# Design review: a minibinder against a phospholipid methyltransferase

The target is a phospholipid methyltransferase from Thermoflavimicrobium daqui. All structures and outcomes here come from prediction rather than measurement, and real binding may differ.

Target sequence: MQNVGLFSQEGLIILVNSLKQRLIFLSRFLYSPKTIGSITPSSKHLVHALMNPIPWHNLKSIVELGSGTGIVTHEILQRAPSDCHVVLFEQDQALRQYLHHRYPHISLFSDAQYLTQKLKQLQLKQVDCIVSCLPLTNFHPSLRADILNEIQNALTPNGLYIQYQYSLHLKKWLEVRFSSVNIRFIPLNIPPSFIFICKNFIQ

Starting design: DDDDDDDDDDDRRERRFRALIREVIKVLARAENKDQADEVIRLLVEVMREAGFSSRFVRITEMALRSYAYSLLTGNKLDIDDDD

Predicted starting complex, target first:
Amino acid sequence: MQNVGLFSQEGLIILVNSLKQRLIFLSRFLYSPKTIGSITPSSKHLVHALMNPIPWHNLKSIVELGSGTGIVTHEILQRAPSDCHVVLFEQDQALRQYLHHRYPHISLFSDAQYLTQKLKQLQLKQVDCIVSCLPLTNFHPSLRADILNEIQNALTPNGLYIQYQYSLHLKKWLEVRFSSVNIRFIPLNIPPSFIFICKNFIQ
Amino acid sequence: DDDDDDDDDDDRRERRFRALIREVIKVLARAENKDQADEVIRLLVEVMREAGFSSRFVRITEMALRSYAYSLLTGNKLDIDDDD
Repeated sequence: MQNVGLFSQEGLIILVNSLKQRLIFLSRFLYSPKTIGSITPSSKHLVHALMNPIPWHNLKSIVELGSGTGIVTHEILQRAPSDCHVVLFEQDQALRQYLHHRYPHISLFSDAQYLTQKLKQLQLKQVDCIVSCLPLTNFHPSLRADILNEIQNALTPNGLYIQYQYSLHLKKWLEVRFSSVNIRFIPLNIPPSFIFICKNFIQ
Repeated sequence: DDDDDDDDDDDRRERRFRALIREVIKVLARAENKDQADEVIRLLVEVMREAGFSSRFVRITEMALRSYAYSLLTGNKLDIDDDD
């Protein structure tokens, strides 16, 4: 079925006008719009989307990169088996001090570039799962590659890597490093976002 | 209590923003080319700016929705999790 030029132009106008009326409706309810604009990207929708793919029952080890204020960290600790090794990385010193106060017995490091080195210090050669909220698309490409290589090397065979992002820019970067990359769009997160679910090679 | 009213207002604003995003996604799913998708996203950006959303939040929302729309147009269907 072919759209003619008339239909495509008029169809676009109809779509835009319908959206415009609904957007005008929205604008009347936004008294303090700056409060929405300051909403962090760690909503319940994002947290559940990050947590649901993880095989918690048999999980023996998990690393979180970019723990921030510990919103995802809290959910990991609620779901991980009691004998699961949980390791956190957060580069900001003030946030690390906050995390250490909240979770004084959880291993906490700063720089994801040394991921495999720090795991070796813990006598963890590889881990089952890595969850990352690092803004990898904002990093210089050489740093991005280094961190992604560290992640790949730190995962067990068939290990799971879950990455949160606001765009699909990382797709090709991940596809060349992992055996599978499944992407899920989480539109009801504020703001809308993507989750990359990556499996390491078996061999 | 006034503090309770503030929390209710934030919840209400979030629900309305999510309802807007759901509507934008429905329209984007019907876009047949990049020009149509870009026009829908441009309108959303315009309205968000007029409503006073921060420039950073608008750019992030635009980037996510444009990425999604272009993926649909290129045949790379993504899983979508639009559950509340």

The starting binder has 84 residues, with three helices and acidic ends. Its first two helices meet a largely hydrophobic stretch of the target from Leu12 to Leu30, while the first also reaches target His45, Leu188 and Ile190. The third lies against target Tyr166, Pro191, Pro192 and Phe194. In the loop that follows, binder Asp79 and Asp81 form backbone hydrogen bonds with the target strand carrying Ile183 and Phe185.

Each round changes the best design so far, called the parent.

## Round 1: L65P and L78N

Predicted binding by the L65P/L78N variant trails that of the parent. Binder Leu78 rests against target Leu168, Ile183 and Phe194, whereas polar Asn78 finds no lasting contact. In the third helix, Pro65 trades a faint contact with target Phe185 for one with Pro192. Lost hydrophobic packing and a helix strained by proline are both plausible causes, and this round cannot separate them.

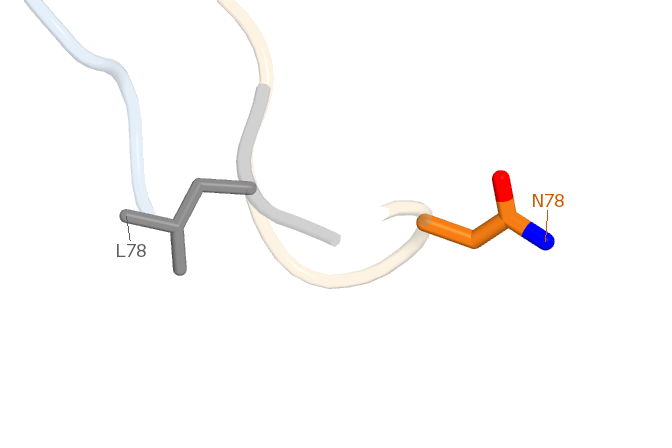
L78N, with the old binder overlaid on the new pose, the old side chain gray and the new one orange; target residues, blue in the close-ups, are too distant to appear here. Dashes in these pictures mark polar contacts in a single prediction; the description keeps to bonds found in a majority of the models.

## Round 2: R18S

The R18S variant is expected to be a worse binder than the parent. From the first helix, Arg18 hydrogen-bonds to target His45 and the backbone of Leu188, and lies against both residues and Ile190. Ser18 only grazes Leu188 and Ile190, probably because it is too short to span the site.

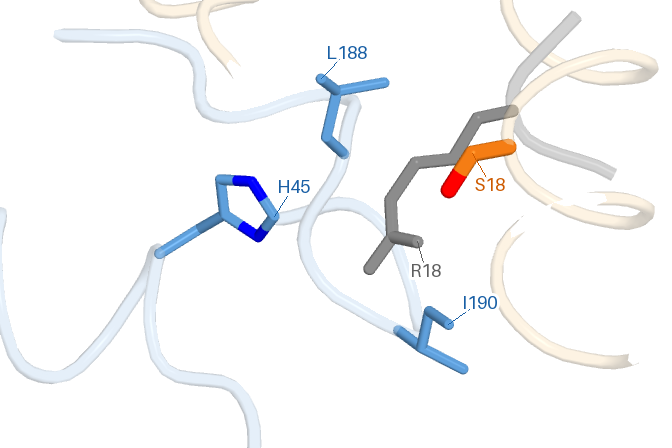
R18S beside target His45, Leu188 and Ile190.

## Round 3: T61M

Prediction places T61M below the parent. In the third helix, Met61 keeps the threonine's contact with target Pro192 and adds Pro191. However, binder Arg18 loses its hydrogen bond to target His45, binder Ile21 leaves Pro192, and contacts around target Phe29 rearrange. The longer side chain may be nudging the first helix out of position.

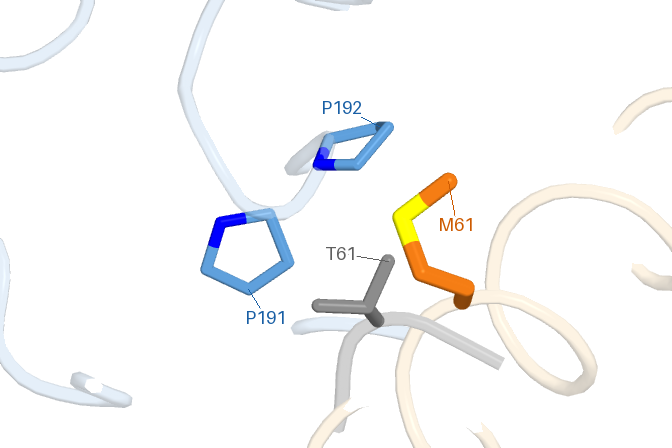
T61M beside target Pro191 and Pro192.

## Round 4: R18N and M63F

The R18N/M63F mutant is predicted to be strongly affinity-reducing. Binder Asn18 still touches target Leu188 but makes none of the arginine's hydrogen bonds. In the third helix, Phe63 merely brushes target Tyr166, where methionine lies against both Tyr166 and Ser167. The result fits a need for reach at position 18, though either change could account for much of the loss.

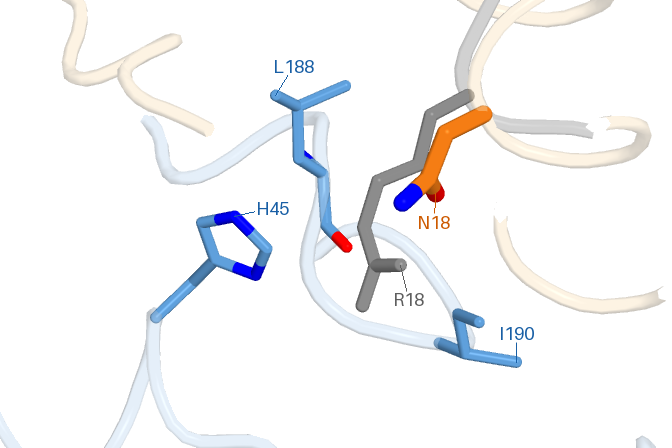
R18N beside target His45, Leu188 and Ile190.

## Round 5: Y68D

Modelled binding by the Y68D variant falls far behind that of the parent. Tyr68, in the third helix, sits against target Phe185 and Phe194. Asp68 retains only Phe185, and binder Met63 loses target Tyr166. Replacing a broad ring with a small charged group probably suits this aromatic surface poorly.

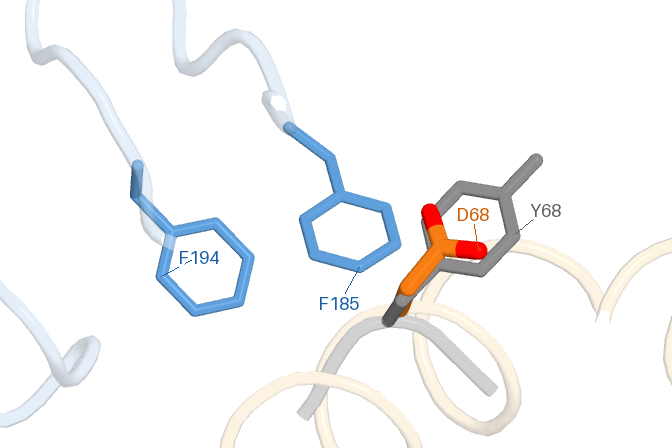
Y68D beside target Phe185 and Phe194.

## Round 6: S71V

The S71V variant is predicted to be about as good a binder as the parent. Serine and valine at this third-helix position both just skim target Leu168, so the added hydrophobicity appears to find little use. Binder Leu78 loses its own contact with Leu168, and the parent stays.

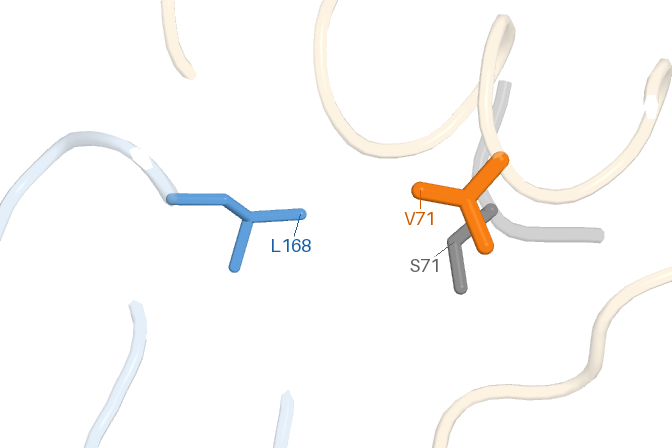
S71V beside target Leu168.

## Round 7: S67N

The computed ranking puts S67N above the parent. In the third helix, Asn67 preserves the serine's contacts with target Leu168 and Phe194, adds Ser167, and hydrogen-bonds to the backbone of Leu168. The longer amide seems to reach a polar partner that serine misses. This variant becomes the parent.

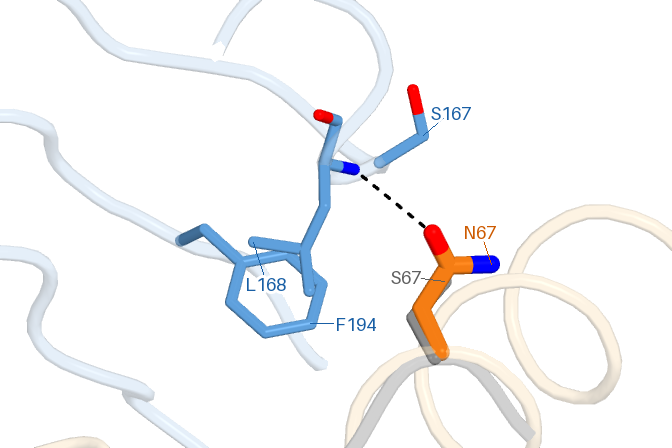
S67N beside target Ser167, Leu168 and Phe194.

## Round 8: E39Q and A51N

The E39Q/A51N mutant is classed as affinity-neutral in the prediction. Both changes lie in the second helix. Glu39 has no persistent contact in this parent, and Gln39 only grazes target Val16. Asn51 settles against target Leu30, where alanine lightly touches Leu30, Tyr31 and Ile36. Neither change is kept.

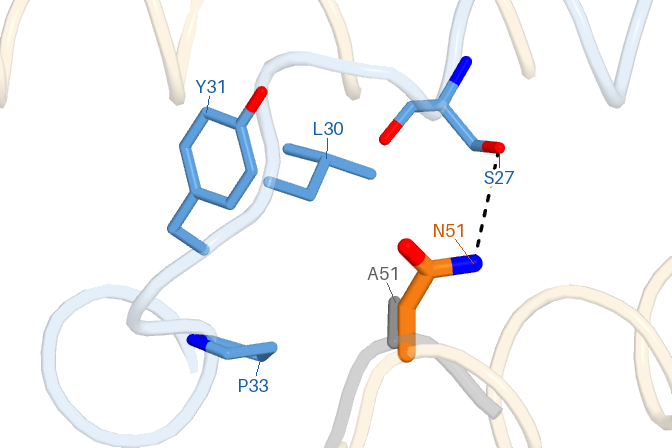
A51N beside target Ser27, Leu30, Tyr31 and Pro33.

## Round 9: F53Y

Expected binding by the F53Y variant is weaker than the parent's. Phe53, in the loop between the second and third helices, contacts target Leu30 and Ile39. Tyr53 keeps Leu30 but exchanges Ile39 for Ile36. Its hydroxyl gains no hydrogen bond and may be unwelcome among these aliphatic side chains, even though binder Arg13 picks up a hydrogen bond to target Ser32.

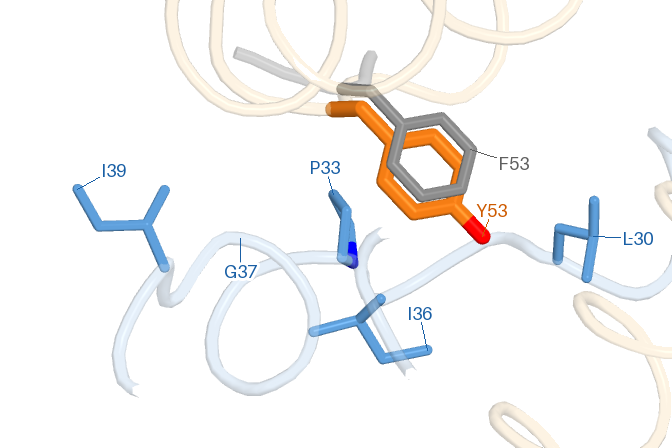
F53Y beside target Leu30, Pro33, Ile36, Gly37 and Ile39.

## Round 10: V24F

The V24F variant is modelled as a poorer binder than the parent. Val24, in the first helix, lightly touches target Leu23, while Phe24 leans against Leu19. Contacts also appear elsewhere, including binder Ile60 with target Ile39. These gains do not explain the decline, though the ring may be too bulky here.

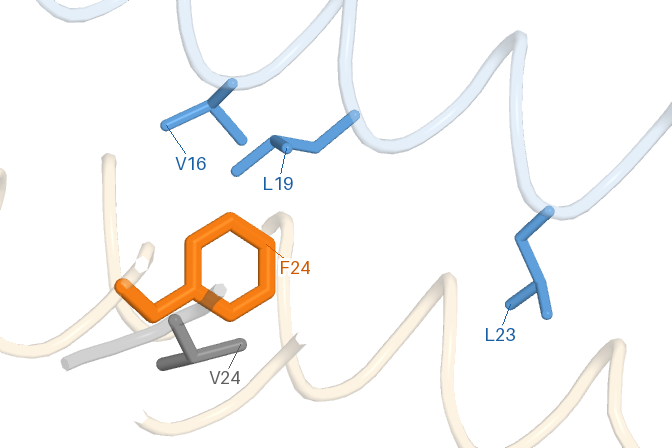
V24F beside target Val16, Leu19 and Leu23.

## Round 11: I25M

Prediction ranks I25M beneath the parent. In the first helix, Met25 keeps the isoleucine's contact with target Pro187 and extends to Phe185. Meanwhile, binder Ile80 loses Phe185 and binder Asp81 loses target Ile186. The methionine may gain its contact by crowding the binder's own final loop.

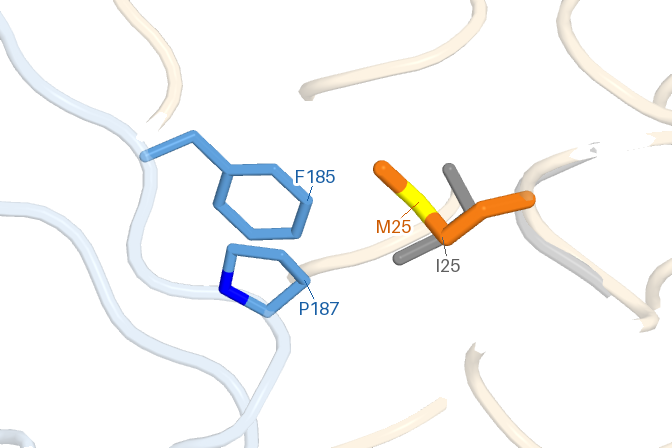
I25M beside target Phe185 and Pro187.

## Round 12: L78V

The L78V mutant is predicted to be affinity-enhancing. Binder Val78 meets the same target residues as leucine: Leu168, Ile183 and Phe194. The contacts therefore do not explain the gain. Valine favors an extended backbone, which might help neighboring Asp79 pair with the target strand, and unlike the asparagine of round 1 it keeps the position hydrophobic. The change is carried forward.

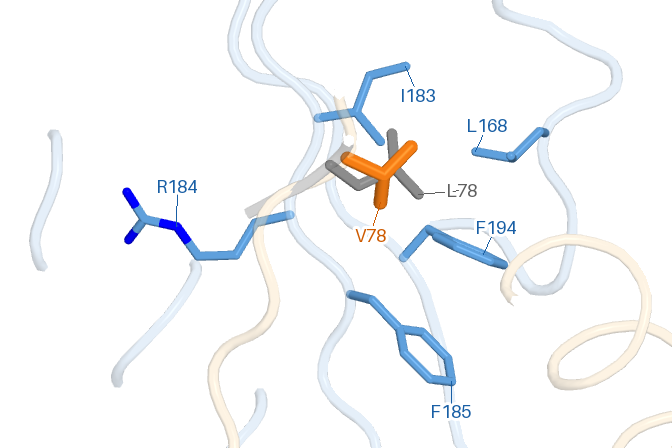
L78V beside target Leu168, Ile183, Arg184, Phe185 and Phe194.

## Round 13: L44S

Computed binding by the L44S variant resembles that of the parent. Leu44, in the second helix, makes only glancing contact with target Leu23, and Ser44 has no stable partner. Binder Leu65 also loses target Phe185, with little apparent cost. The parent is retained.

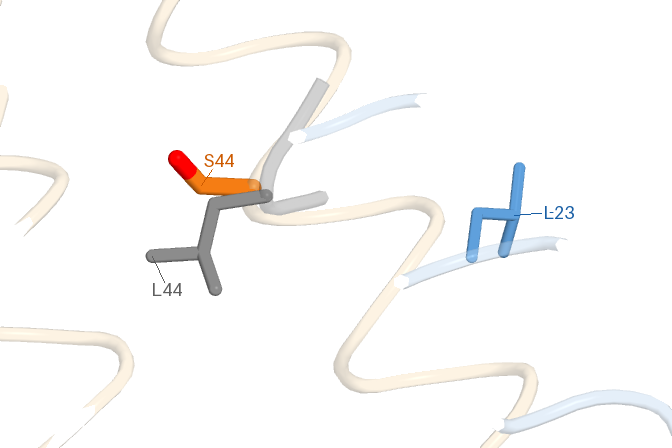
L44S beside target Leu23.

## Round 14: L43F

The L43F variant is expected to bind about as well as the parent. In this parent, second-helix Leu43 rests on target Leu19, whereas Phe43 lies against Lys20 and Leu23. One hydrophobic fit seems to substitute for another, and leucine stays.

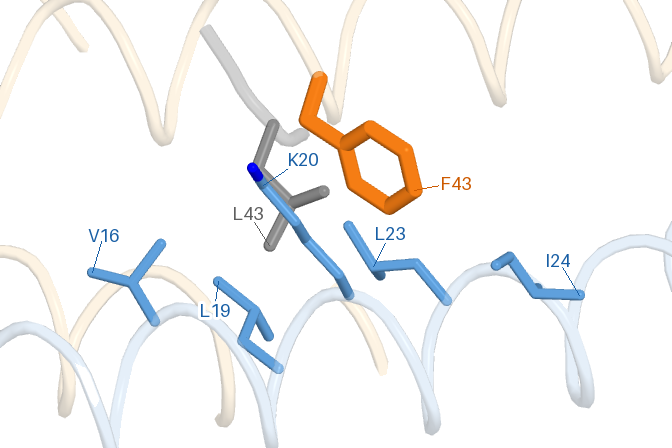
L43F beside target Val16, Leu19, Lys20, Leu23 and Ile24.

## Round 15: E14K and R30K

Modelling places E14K/R30K above the parent. Both changes are in the first helix. Lys14 keeps the glutamate's contact with target Ile190, reaches Thr40 and Ser42, and hydrogen-bonds to Thr40. Binder Asp10 gains a hydrogen bond to Thr40 as well. Lys30 gives up the arginine's faint contacts with target Leu6, Phe7 and Leu15. The new polar contacts suggest a role for Lys14, but neither change is tested alone. Both pass into the new parent.

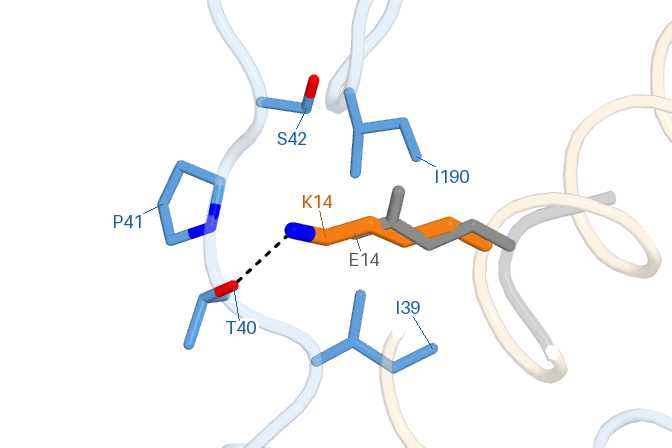
E14K beside target Ile39, Thr40, Pro41, Ser42 and Ile190.

## Round 16: D81L

The D81L mutant comes out as affinity-neutral in the prediction. In the binder's final loop, Leu81 shifts contact from target Ile186 to Arg184 but keeps the backbone hydrogen bond with Phe185. That bond needs no particular side chain, which may explain the tolerance. Aspartate is retained.

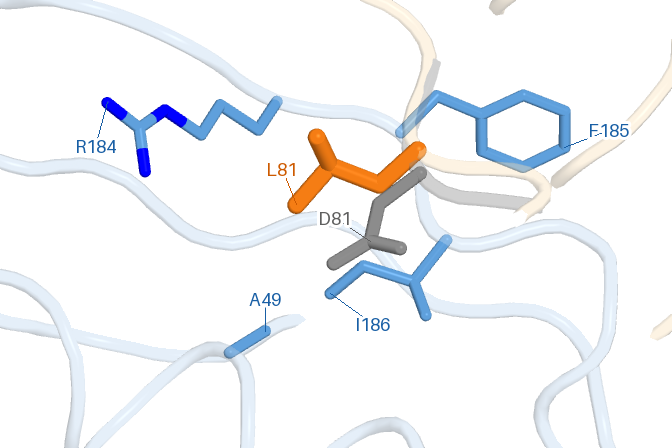
D81L beside target Ala49, Arg184, Phe185 and Ile186.

## Round 17: S54G

Predicted binding by the S54G variant is similar to the parent's. Neither serine nor glycine holds a contact with the target from this loop position before the third helix, and the parent stands.

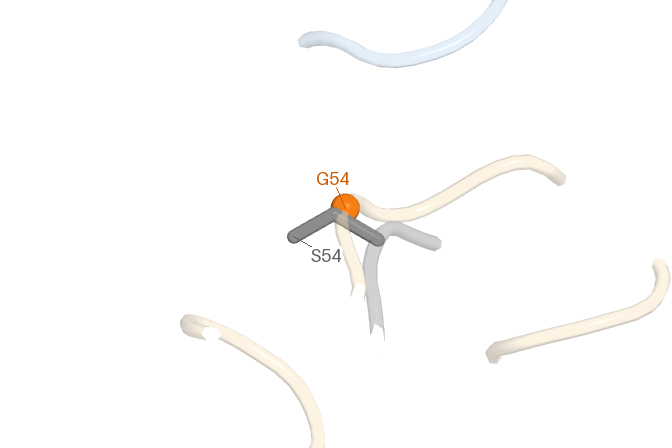
S54G, with no target residue near enough to be drawn.

## The resulting design

The best design is the round 15 variant, carrying E14K, R30K, S67N and L78V. Its modelled interface is confident, and it is predicted to bind far better than the start.

Final design: DDDDDDDDDDDRRKRRFRALIREVIKVLAKAENKDQADEVIRLLVEVMREAGFSSRFVRITEMALRNYAYSLLTGNKVDIDDDD

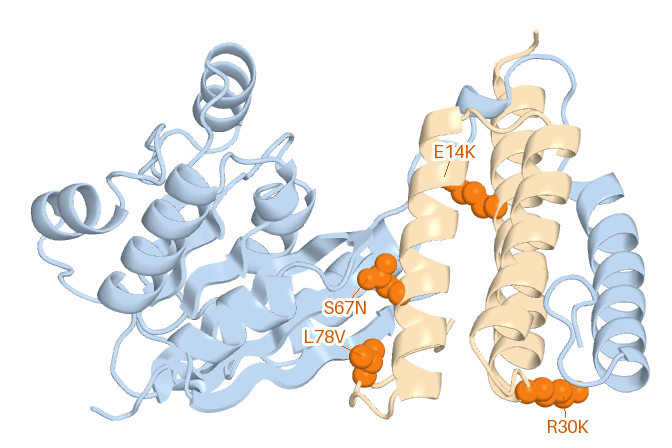
The final complex, with the target pale blue, the binder pale orange and side chains that differ from the start as orange spheres.

## What this target wants

The predictions favor hydrophobic cover over the target's Leu168, Ile183, Phe185 and Phe194, supplied by an aromatic at binder position 68 and a compact valine at 78. Beside them, binder residues 79 and 81 pair with the target strand through their backbones. Binder Leu20, Val27, Val40, Leu43 and Val47 cover the target's helical stretch, and Phe53 meets its Leu30 and Ile39.

The favored polar residues are long enough to reach a partner: binder Arg18 to the target Leu188 backbone, and binder Asn67 to the target Leu168 backbone. Binder Lys14 reaches target Thr40, though its benefit is seen only together with R30K.

The predictions argue against shortening binder position 18, placing aspartate at 68, adding a hydroxyl to Phe53, or combining Pro65 with Asn78. They also disfavor phenylalanine at 24 and methionine at 25 or 61, despite the new contacts these make. The changes tried at binder positions 39, 43, 44, 51, 54, 71 and 81 make little predicted difference.